Researcher: The chemical problem here is a mixed surface. The target is a cytochrome b5 heme-binding domain-containing protein, and the site offers a greasy patch with an aromatic residue or two, ringed by both acids and lysines. A binder has to fill the patch and also put the right charge beside each rim residue. Here are the sequences, starting with the target.

Target: MERRLGAVELSKYNGRDEAPIYISVKGVVYDCSAAAEFYGPGASYHVFAGKEVSRCLAKMLISDEEANAGWCNLTEEHREALDEWSAKYNEKYPVVGRFLPDDQFEERGAAMEP

Starting antibody, heavy chain then light chain: VH: QVQLVQSGPEVKKPGTSMKISCKASGFTFSKLFVQWVRQARGQRLEWIGWINVEEGATNYAQKFQERVTITRDMSTSTAYMELSSLRSEDTAVYYCAAAQGLPTRFHYWGQGTLVTVSS VL: DIQMTQSPSSLSASVGDRVTITCRASQSIVSFLNWYQQKPGRAPKLLIYAASKLQSGVPSRFSGSGSGTDFTLTISSLQPEDFATYYCQQVDDLPLTFGQGTKLEIK

Computed backbone of the complex, before any changes:
């Protein structure tokens, strides 16, 4: 039985207070705890910990401003980048489950620049 | 004009420290990752570390972890790399390089700074 | 650490030749690989990023291919200004690492 994690539950897994580090890419939630040097508290990619980051990775953004938002309006170039990042996560990290979008997920993404 | 301009060459004695600046012009500085790389004569490029400019967060290669500090000054759009306890093996050209956003595409490079460590 | 091994270490070729340089990673880096050209006394210049994407302003005779562990830089018709040292860099995992370089000389 595959876990399904919404944004609130996912946010608990941000590496703080010895929590595991979970990150969602293309709706797949990965356990990135072995990569704390990237994603742990104080680390360079920590802004991604506990979030759905498909838009951030696709657009090469090192911020969470576009986290937890749908990615259906991306350019072809952004989709290619996202697929490369997704392949990296799939090769490097165990799968925990699936991201469960809230009702506004797609609307938030559609309101953002592609 | 977009560019990275580094401080000038330095000659240092063993056991001292050096600090190189890398001024970024024409960027949104807070959106950069800045890496530092060195190259001794006839040798491959060697990664020292980087800084996420907005967060101030750093990662260092383990070889340099005990001796290097990378910082930035947001008001002057300048990154710095300081290396302490210098030895002759630290003689190299030091480069800064920047990526806009995620640190996978380092298109922008400073001109390099020669640091010579000798008695 | 991910070791990057370039082949060959040096290469002599004539203007107009097709030149191929390879880079092998000690573990998969997916497509997180950059290629640089460096001339003596100059900073590296990015040619290719994401294994196969041509940097703006770089001549189309340069191309990159590969994924996983094996990568290739190709110069389709060598020009006099292309002799330089070429480096790959993996940008998949820390520490970032470079290949040892391939020196390309004109015959």

Modeller: Number each chain sequentially from its own first residue. Everything here is computed: none of these antibodies has been made or tested, so structures and effects on binding alike are predictions.

Researcher: Begin with heavy-chain F33 in CDR-H1 and light-chain D92 and D93 in CDR-L3. The design makes three changes: F to I at position 33, and D to S at both 92 and 93. What happens?

Modeller: It is expected to hurt, and badly. In the starting antibody, F33 packs on the target's S44 and I62, D92 forms a salt bridge and a backbone hydrogen bond with K88, and D93 forms a salt bridge with K92. The new interface can't be modelled with confidence, so its contacts are unknown. A likely factor is that serine has no charge to offer the two lysines, though F33 changes as well. The starting antibody remains the working design.

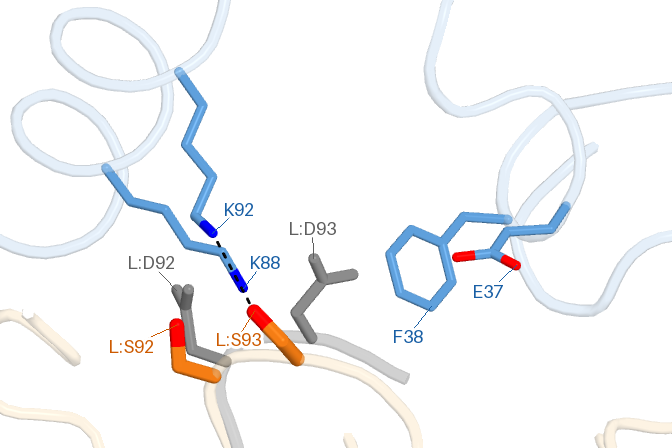
Light-chain D92S and D93S near the target's E37, F38, K88 and K92, with old side chains in gray, new ones in orange and target residues in blue. Each close-up shows one of several predicted models, with close polar atoms joined by dashes; a bond that most other predictions lack is treated as absent in the text.

Researcher: Next, two heavy-chain changes: A to F at position 57 in CDR-H2, and L to W at position 102 in CDR-H3.

Modeller: Predicted affinity is far lower. L102 is the greasy centre of the starting interface: it packs on the target's Y45, F48, L57, M60, L61, I62 and W85, and its backbone pairs with that of M60. A57 is a small contact on A43. No reliable pose emerges for the pair. Both new side chains are much bulkier, so crowding is a reasonable guess, but the two effects can't be separated. The working design stands.

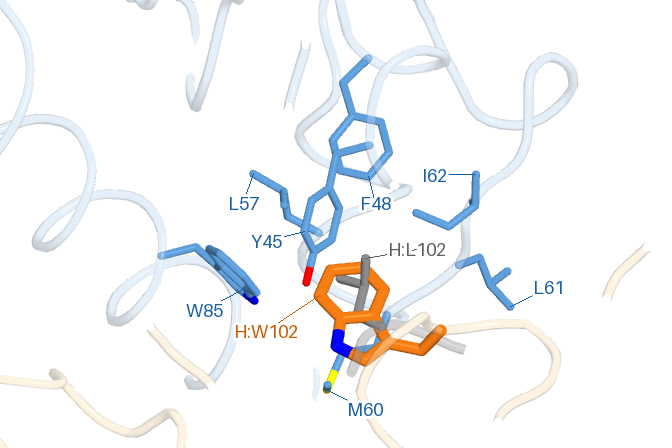
Heavy-chain L102W, with the target's Y45, F48, L57, M60, L61, I62 and W85.

Researcher: What about a smaller residue there? Heavy-chain L102 goes from L to V, and light-chain F32, in CDR-L1, goes from F to A.

Modeller: This too is expected to hurt severely. F32 packs on the target's E84, W85 and K88, while L102 fills the greasy patch. Both replacements are smaller, which probably leaves less surface buried at two places. The prediction doesn't settle on an interface, so that remains an inference, and neither change can be blamed alone. Nothing is carried forward.

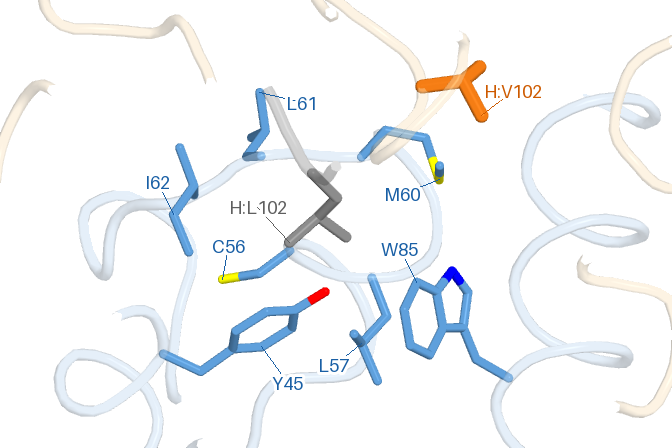
Heavy-chain L102V laid onto the earlier design's pose, with the target's Y45, C56, L57, M60, L61, I62 and W85.

Researcher: Now L102's neighbours in CDR-H3: heavy-chain G to E at position 101, with T to S at position 104.

Modeller: Predicted affinity drops a long way. G101 only grazes the target's M60 and I62, and T104 packs on W85. With E101 and S104 the binding pose becomes uncertain. Glutamate brings both bulk and charge towards two greasy residues, a plausible cause, whereas T to S removes only a methyl group. The working design is unchanged.

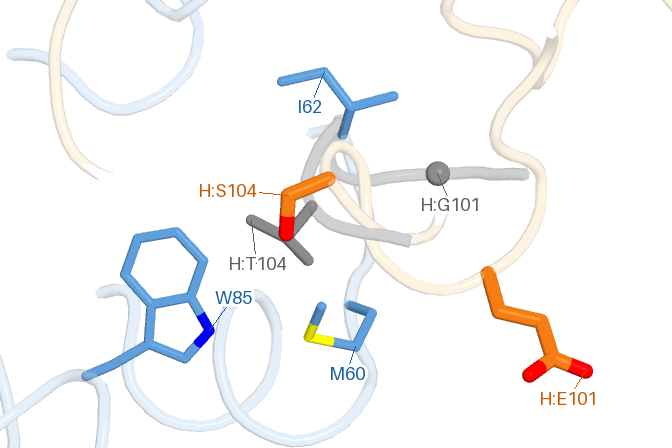
Heavy-chain G101E and T104S laid onto the earlier design's pose, with the target's M60, I62 and W85.

Researcher: Two asparagines in CDR-H2 come next: heavy-chain N to L at position 52 and N to Q at position 59.

Modeller: The pair is expected to hurt, though less drastically than the designs so far. N52 starts with a hydrogen bond to the backbone of the target's S44. L52 loses that bond, still packs on S44 and adds I62. Q59 keeps both of N59's hydrogen bonds, to S44 and to the backbone of E37. Light-chain K53 gains a salt bridge with E84, while heavy-chain A57 loses A43. The lost polar contact at 52 may matter most, since leucine's side chain can't hydrogen-bond. The working design stays put.

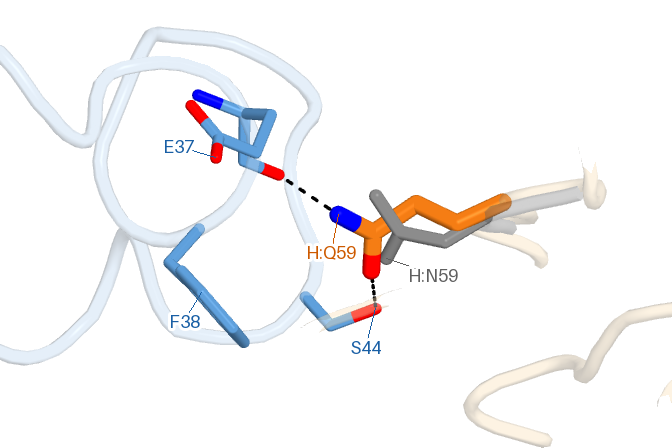
Heavy-chain N59Q, with the target's E37, F38 and S44.

Researcher: Back to CDR-H3 with three heavy-chain changes: G to V at position 101, L to F at 102 and T to Q at 104.

Modeller: Predicted affinity is much lower. This time there is a pose to read. F102 keeps the target's M60 and W85 but gives up Y45, F48, L57, L61, I62 and the backbone pairing with M60. V101 packs on M60, and Q104 trades its packing on W85 for a hydrogen bond to Y45. P103 shifts from Y45 to M60 and W85, F33 picks up Y45, and light-chain D93 loses its salt bridge with K92. The new contacts don't seem to repay the loss of so much greasy packing. The design is set aside.

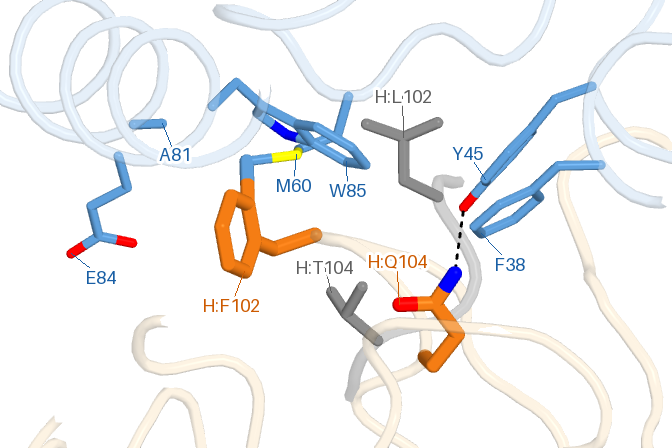
Heavy-chain L102F and T104Q, the old binder laid onto the new pose, with the target's F38, Y45, M60, A81, E84 and W85.

Researcher: One change per chain now: heavy-chain Q to G at position 100 in CDR-H3, and light-chain S to D at position 28 in CDR-L1.

Modeller: That is expected to hurt a great deal. Q100 has only a marginal contact with the target's M60, but S28 hydrogen-bonds to E91. Aspartate would put a negative charge beside that negative residue, so repulsion is a fair suspicion. The modelled interface is too uncertain to confirm it, and Q100G may contribute. The working design holds.

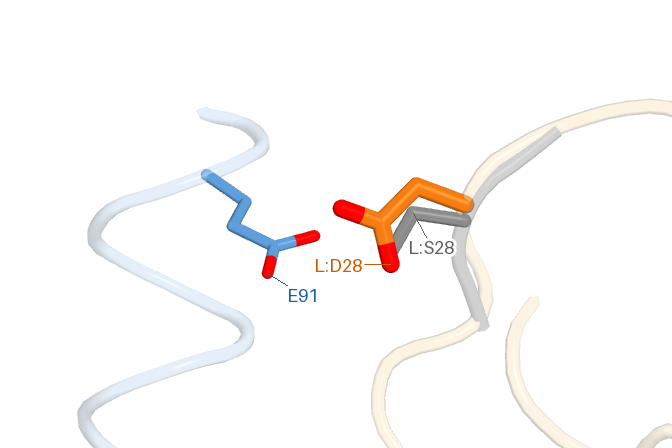
Light-chain S28D laid onto the earlier design's pose, with the target's E91.

Researcher: Take heavy-chain F to I at position 33 again, with light-chain Q to E at position 55 in CDR-L2 and D to N at position 92.

Modeller: Predicted affinity is again far lower. N92 keeps the backbone hydrogen bond to the target's K88 and the packing on it, but the salt bridge is gone, as expected when aspartate's charge is removed. I33 still packs on I62 and loses S44. Position 55 has no steady contact before or after. The damage could come from 33, 92 or both, and the starting antibody is still the working design.

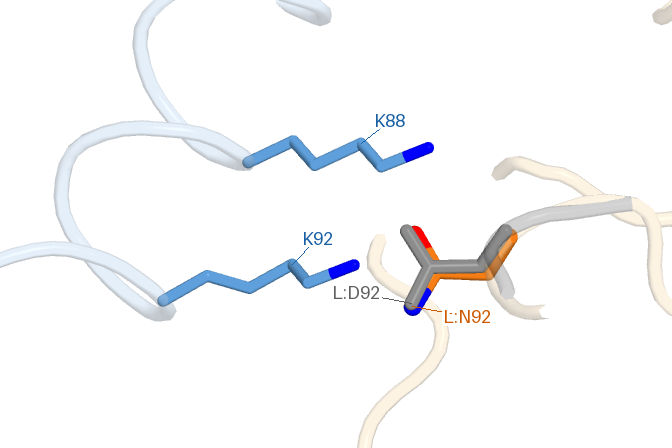
Light-chain D92N, with the target's K88 and K92.

Researcher: Then two neighbours in light-chain CDR-L1: I to V at position 29 and V to T at position 30.

Modeller: This pair is expected to help, and it becomes the working design. Position 29 makes no steady contact in either version. V30 packs on the target's A87 and K88; T30 packs on K88 and E91. Light-chain K53 gains a salt bridge with E84, and L94 now packs on E37. The opposite charges of K53 and E84 offer a plausible source of the gain, but the contacts don't show which change brings it about.

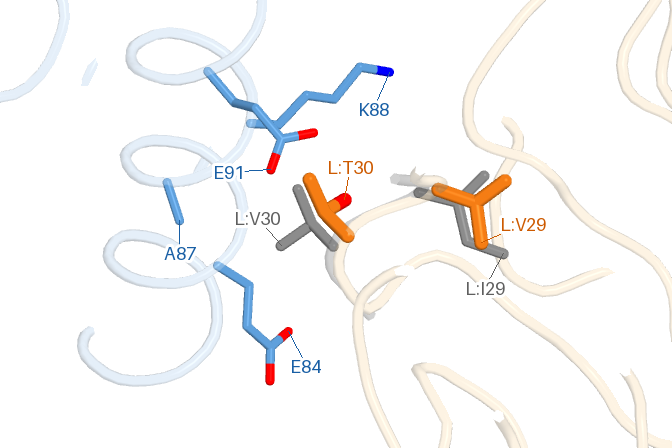
Light-chain I29V and V30T, with the target's E84, A87, K88 and E91.

Researcher: On that new background, change heavy-chain A to M at position 57, light-chain V to F at position 91 and light-chain D to E at position 93.

Modeller: Predicted affinity falls sharply. M57 packs on the target's G42 and A43, where A57 had A43 and S44. E93 retains the negative charge but, with its longer side chain, loses the salt bridge with K92. F91 loses V91's faint contact with K88. Heavy-chain N59 and T104 gain contacts with S44 and M60, yet light-chain F32 loses E84, and D92 loses its backbone hydrogen bond to K88. The weakened hold on the lysines probably matters, though three changes are tangled together. The working design keeps V29 and T30.

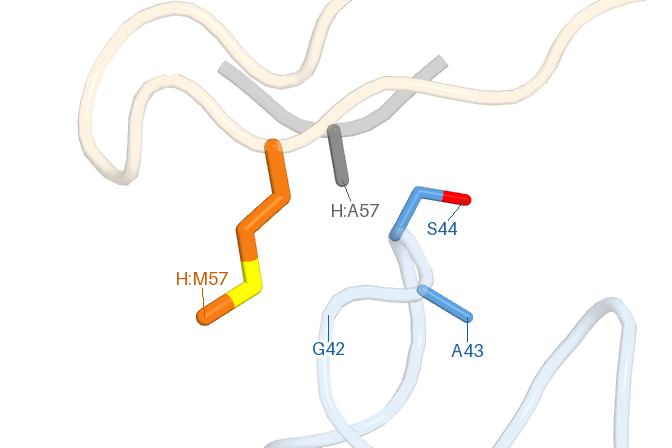
Heavy-chain A57M, with the target's G42, A43 and S44.

Researcher: Suppose light-chain position 30 returns from T to V, while heavy-chain E becomes K at position 55 in CDR-H2.

Modeller: The combination is expected to hurt, by a moderate margin. V30 regains the target's A87 and keeps K88, but loses E91. Position 55 has no steady contact as E or as K. Those small shifts don't really explain the result, and T30 stays in the working design.

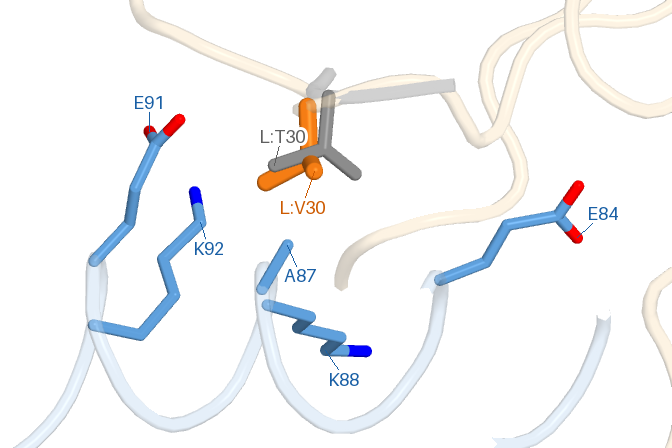
Light-chain T30V, with the target's E84, A87, K88, E91 and K92.

Researcher: Keep T to V at light-chain position 30, and add F to W at light-chain position 32 and N to D at heavy-chain position 52.

Modeller: Predicted affinity is very much lower. F32 packs on the target's E84, W85 and K88, and N52 hydrogen-bonds to the backbone of S44. With all three changes, the model can't place the antibody dependably. Tryptophan is larger than phenylalanine and may not fit the same space, but D52 arrives with it, so the cause stays open. No change is kept.

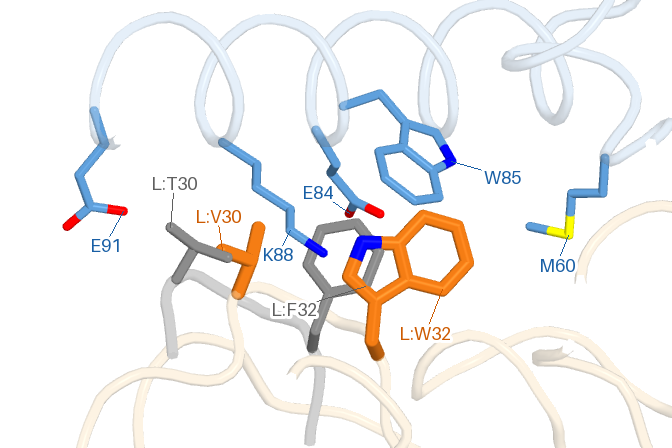
Light-chain F32W and T30V, with the target's M60, E84, W85, K88 and E91.

Researcher: Now pair light-chain T to V at position 30 with two heavy-chain changes, E to K at position 55 and P to G at position 103 in CDR-H3.

Modeller: This design is expected to help, and all three changes enter the working design. G103 replaces P103's packing on the target's Y45 with a backbone hydrogen bond to the same residue. V30 packs on A87, K88 and E91, and K55 just reaches S44 and V47. There are costs: heavy-chain W50 loses its contacts with S44 and Y45, and N52 loses its hydrogen bond. The same K55 and V30 without G103 are predicted to hurt, so P to G makes the difference on this background. Glycine's small size and flexibility may be what allows the new backbone contact.

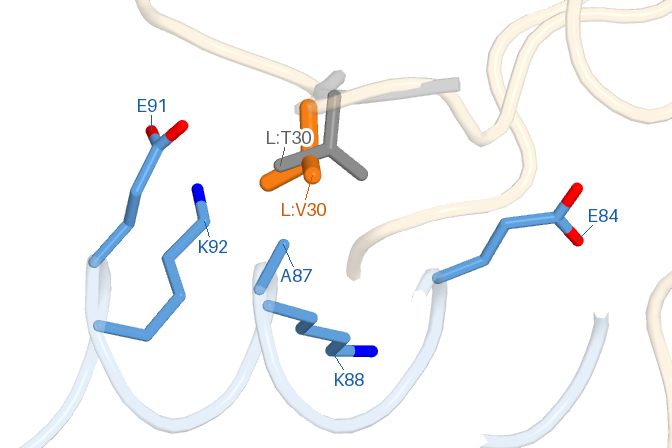
Light-chain T30V, with the target's E84, A87, K88, E91 and K92.

Researcher: From there, try heavy-chain G to I at position 101 and light-chain S to H at position 31 in CDR-L1.

Modeller: It is expected to hurt heavily. G101 lightly touches the target's M60 and I62, and S31 lightly touches E84. Both replacements are far bulkier, and crowding is the simplest guess, but there is no trustworthy pose to check it against. The working design is kept.

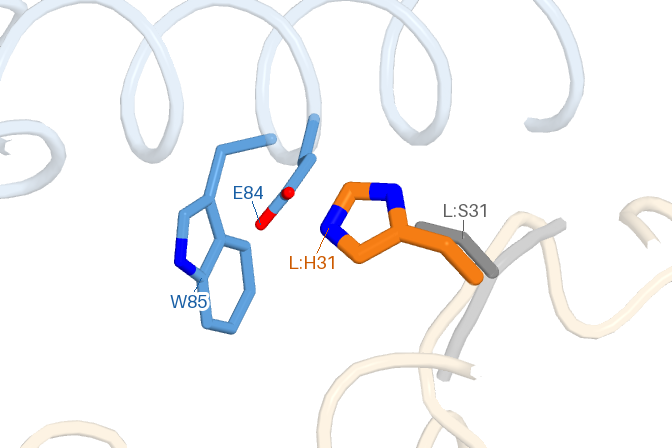
Light-chain S31H laid onto the earlier design's pose, with the target's E84 and W85.

Researcher: Something smaller at 31, then: light-chain S to T, alongside F to S at light-chain position 32.

Modeller: Predicted affinity is lower by a wide margin. S31T adds only a methyl group beside the target's E84. F32S removes the aromatic ring that packs on E84, W85 and K88, and that looks the likelier problem, although the pair isn't separated and the new pose is unclear. The working design carries on.

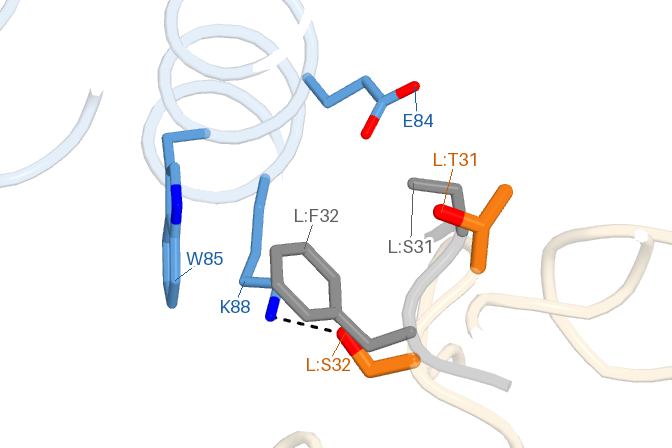
Light-chain F32S and S31T, with the target's E84, W85 and K88.

Researcher: Consider heavy-chain G to L at position 103, with light-chain S to M at position 28 and S to P at position 31.

Modeller: The outlook is a large loss. In the working design, G103 makes its backbone hydrogen bond to the target's Y45, and S28 hydrogen-bonds to E91 and, through its backbone, to K92. Methionine's side chain can't replace serine's hydrogen bond to E91, which may be part of the trouble. How the altered antibody would sit is unresolved, and the three effects can't be divided. G103, S28 and S31 all remain.

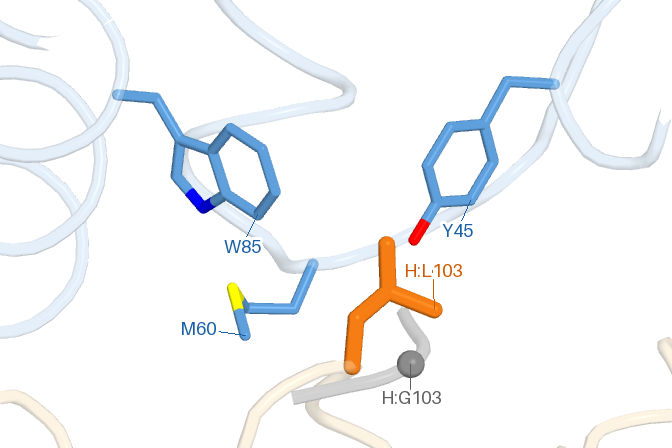
Heavy-chain G103L laid onto the earlier design's pose, with the target's Y45, M60 and W85.

Researcher: And three heavy-chain changes in CDR-H3: G to L at position 101, G to R at 103 and T to V at 104?

Modeller: Those are expected to hurt greatly. G101 barely meets the target's M60 and I62, G103 hydrogen-bonds through its backbone to Y45, and T104 packs on W85. Two glycines become large side chains, so lost room and flexibility are plausible causes. The predicted interface is too indistinct to say more, and the working design is unaltered.

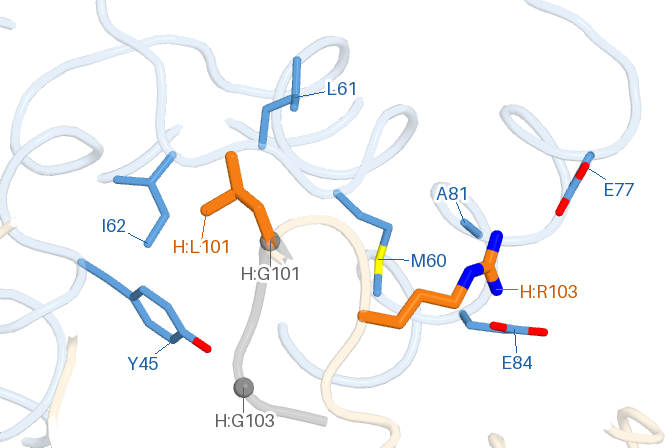
Heavy-chain G103R and G101L laid onto the earlier design's pose, with the target's Y45, M60, L61, I62, E77, A81 and E84.

Researcher: Which design is best overall, and how does it differ from the start?

Modeller: The best is the one with heavy-chain K55 and G103 and light-chain V29; light-chain position 30 is back to its original V. Its predicted affinity is far higher than the starting antibody's, and its interface is modelled with confidence.

Best design, heavy chain then light chain: VH: QVQLVQSGPEVKKPGTSMKISCKASGFTFSKLFVQWVRQARGQRLEWIGWINVEKGATNYAQKFQERVTITRDMSTSTAYMELSSLRSEDTAVYYCAAAQGLGTRFHYWGQGTLVTVSS VL: DIQMTQSPSSLSASVGDRVTITCRASQSVVSFLNWYQQKPGRAPKLLIYAASKLQSGVPSRFSGSGSGTDFTLTISSLQPEDFATYYCQQVDDLPLTFGQGTKLEIK

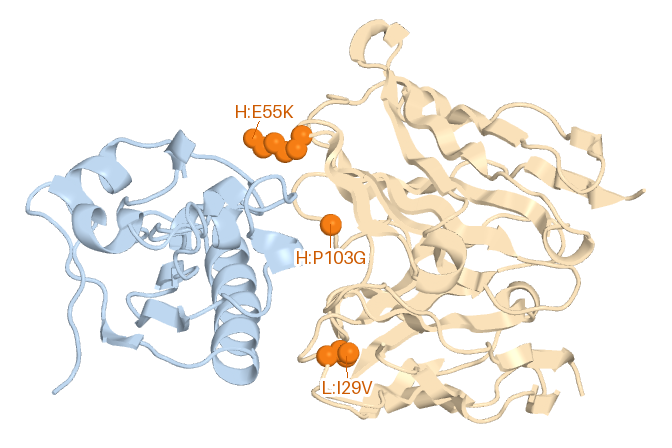
The whole final complex, with the target in pale blue, the binder in pale orange, and the side chains that differ from the start as orange spheres.

Researcher: So what does this target want from a binder?

Modeller: The predictions favor a medium-sized greasy side chain at the centre. Heavy-chain L102 meets the target's Y45, M60, I62 and W85, and W, V and F all come out far worse there, though always with other changes. Beside it, keep G101 and G103 small: every larger residue tried at either position, from the glycine versions, falls in a losing combination. T104 belongs against W85, and S, Q and V all fare badly in company.

On the light chain, they favor an aromatic F32 against E84, W85 and K88, and a negative D92 facing K88 and K92. Serine or asparagine at 92 loses the charge and does poorly, with F33I present both times. Position 93 is less clear, since D93 lies near E37 as well as K92. S28 suits E91 as a small polar residue, K53 offers E84 an opposite charge, and position 30 accepts V or T depending on its surroundings.

Around the edge, F33 and a small A57 are the safer choices by S44, I62 and A43. N52 is best left alone, even though its hydrogen bond is absent from the best design. What to avoid is bulk beside the CDR-H3 glycines, a negative charge next to E91, and the loss of negative charge opposite the lysines. Most of these changes were tried together, so treat each lesson as a lead rather than a proven rule.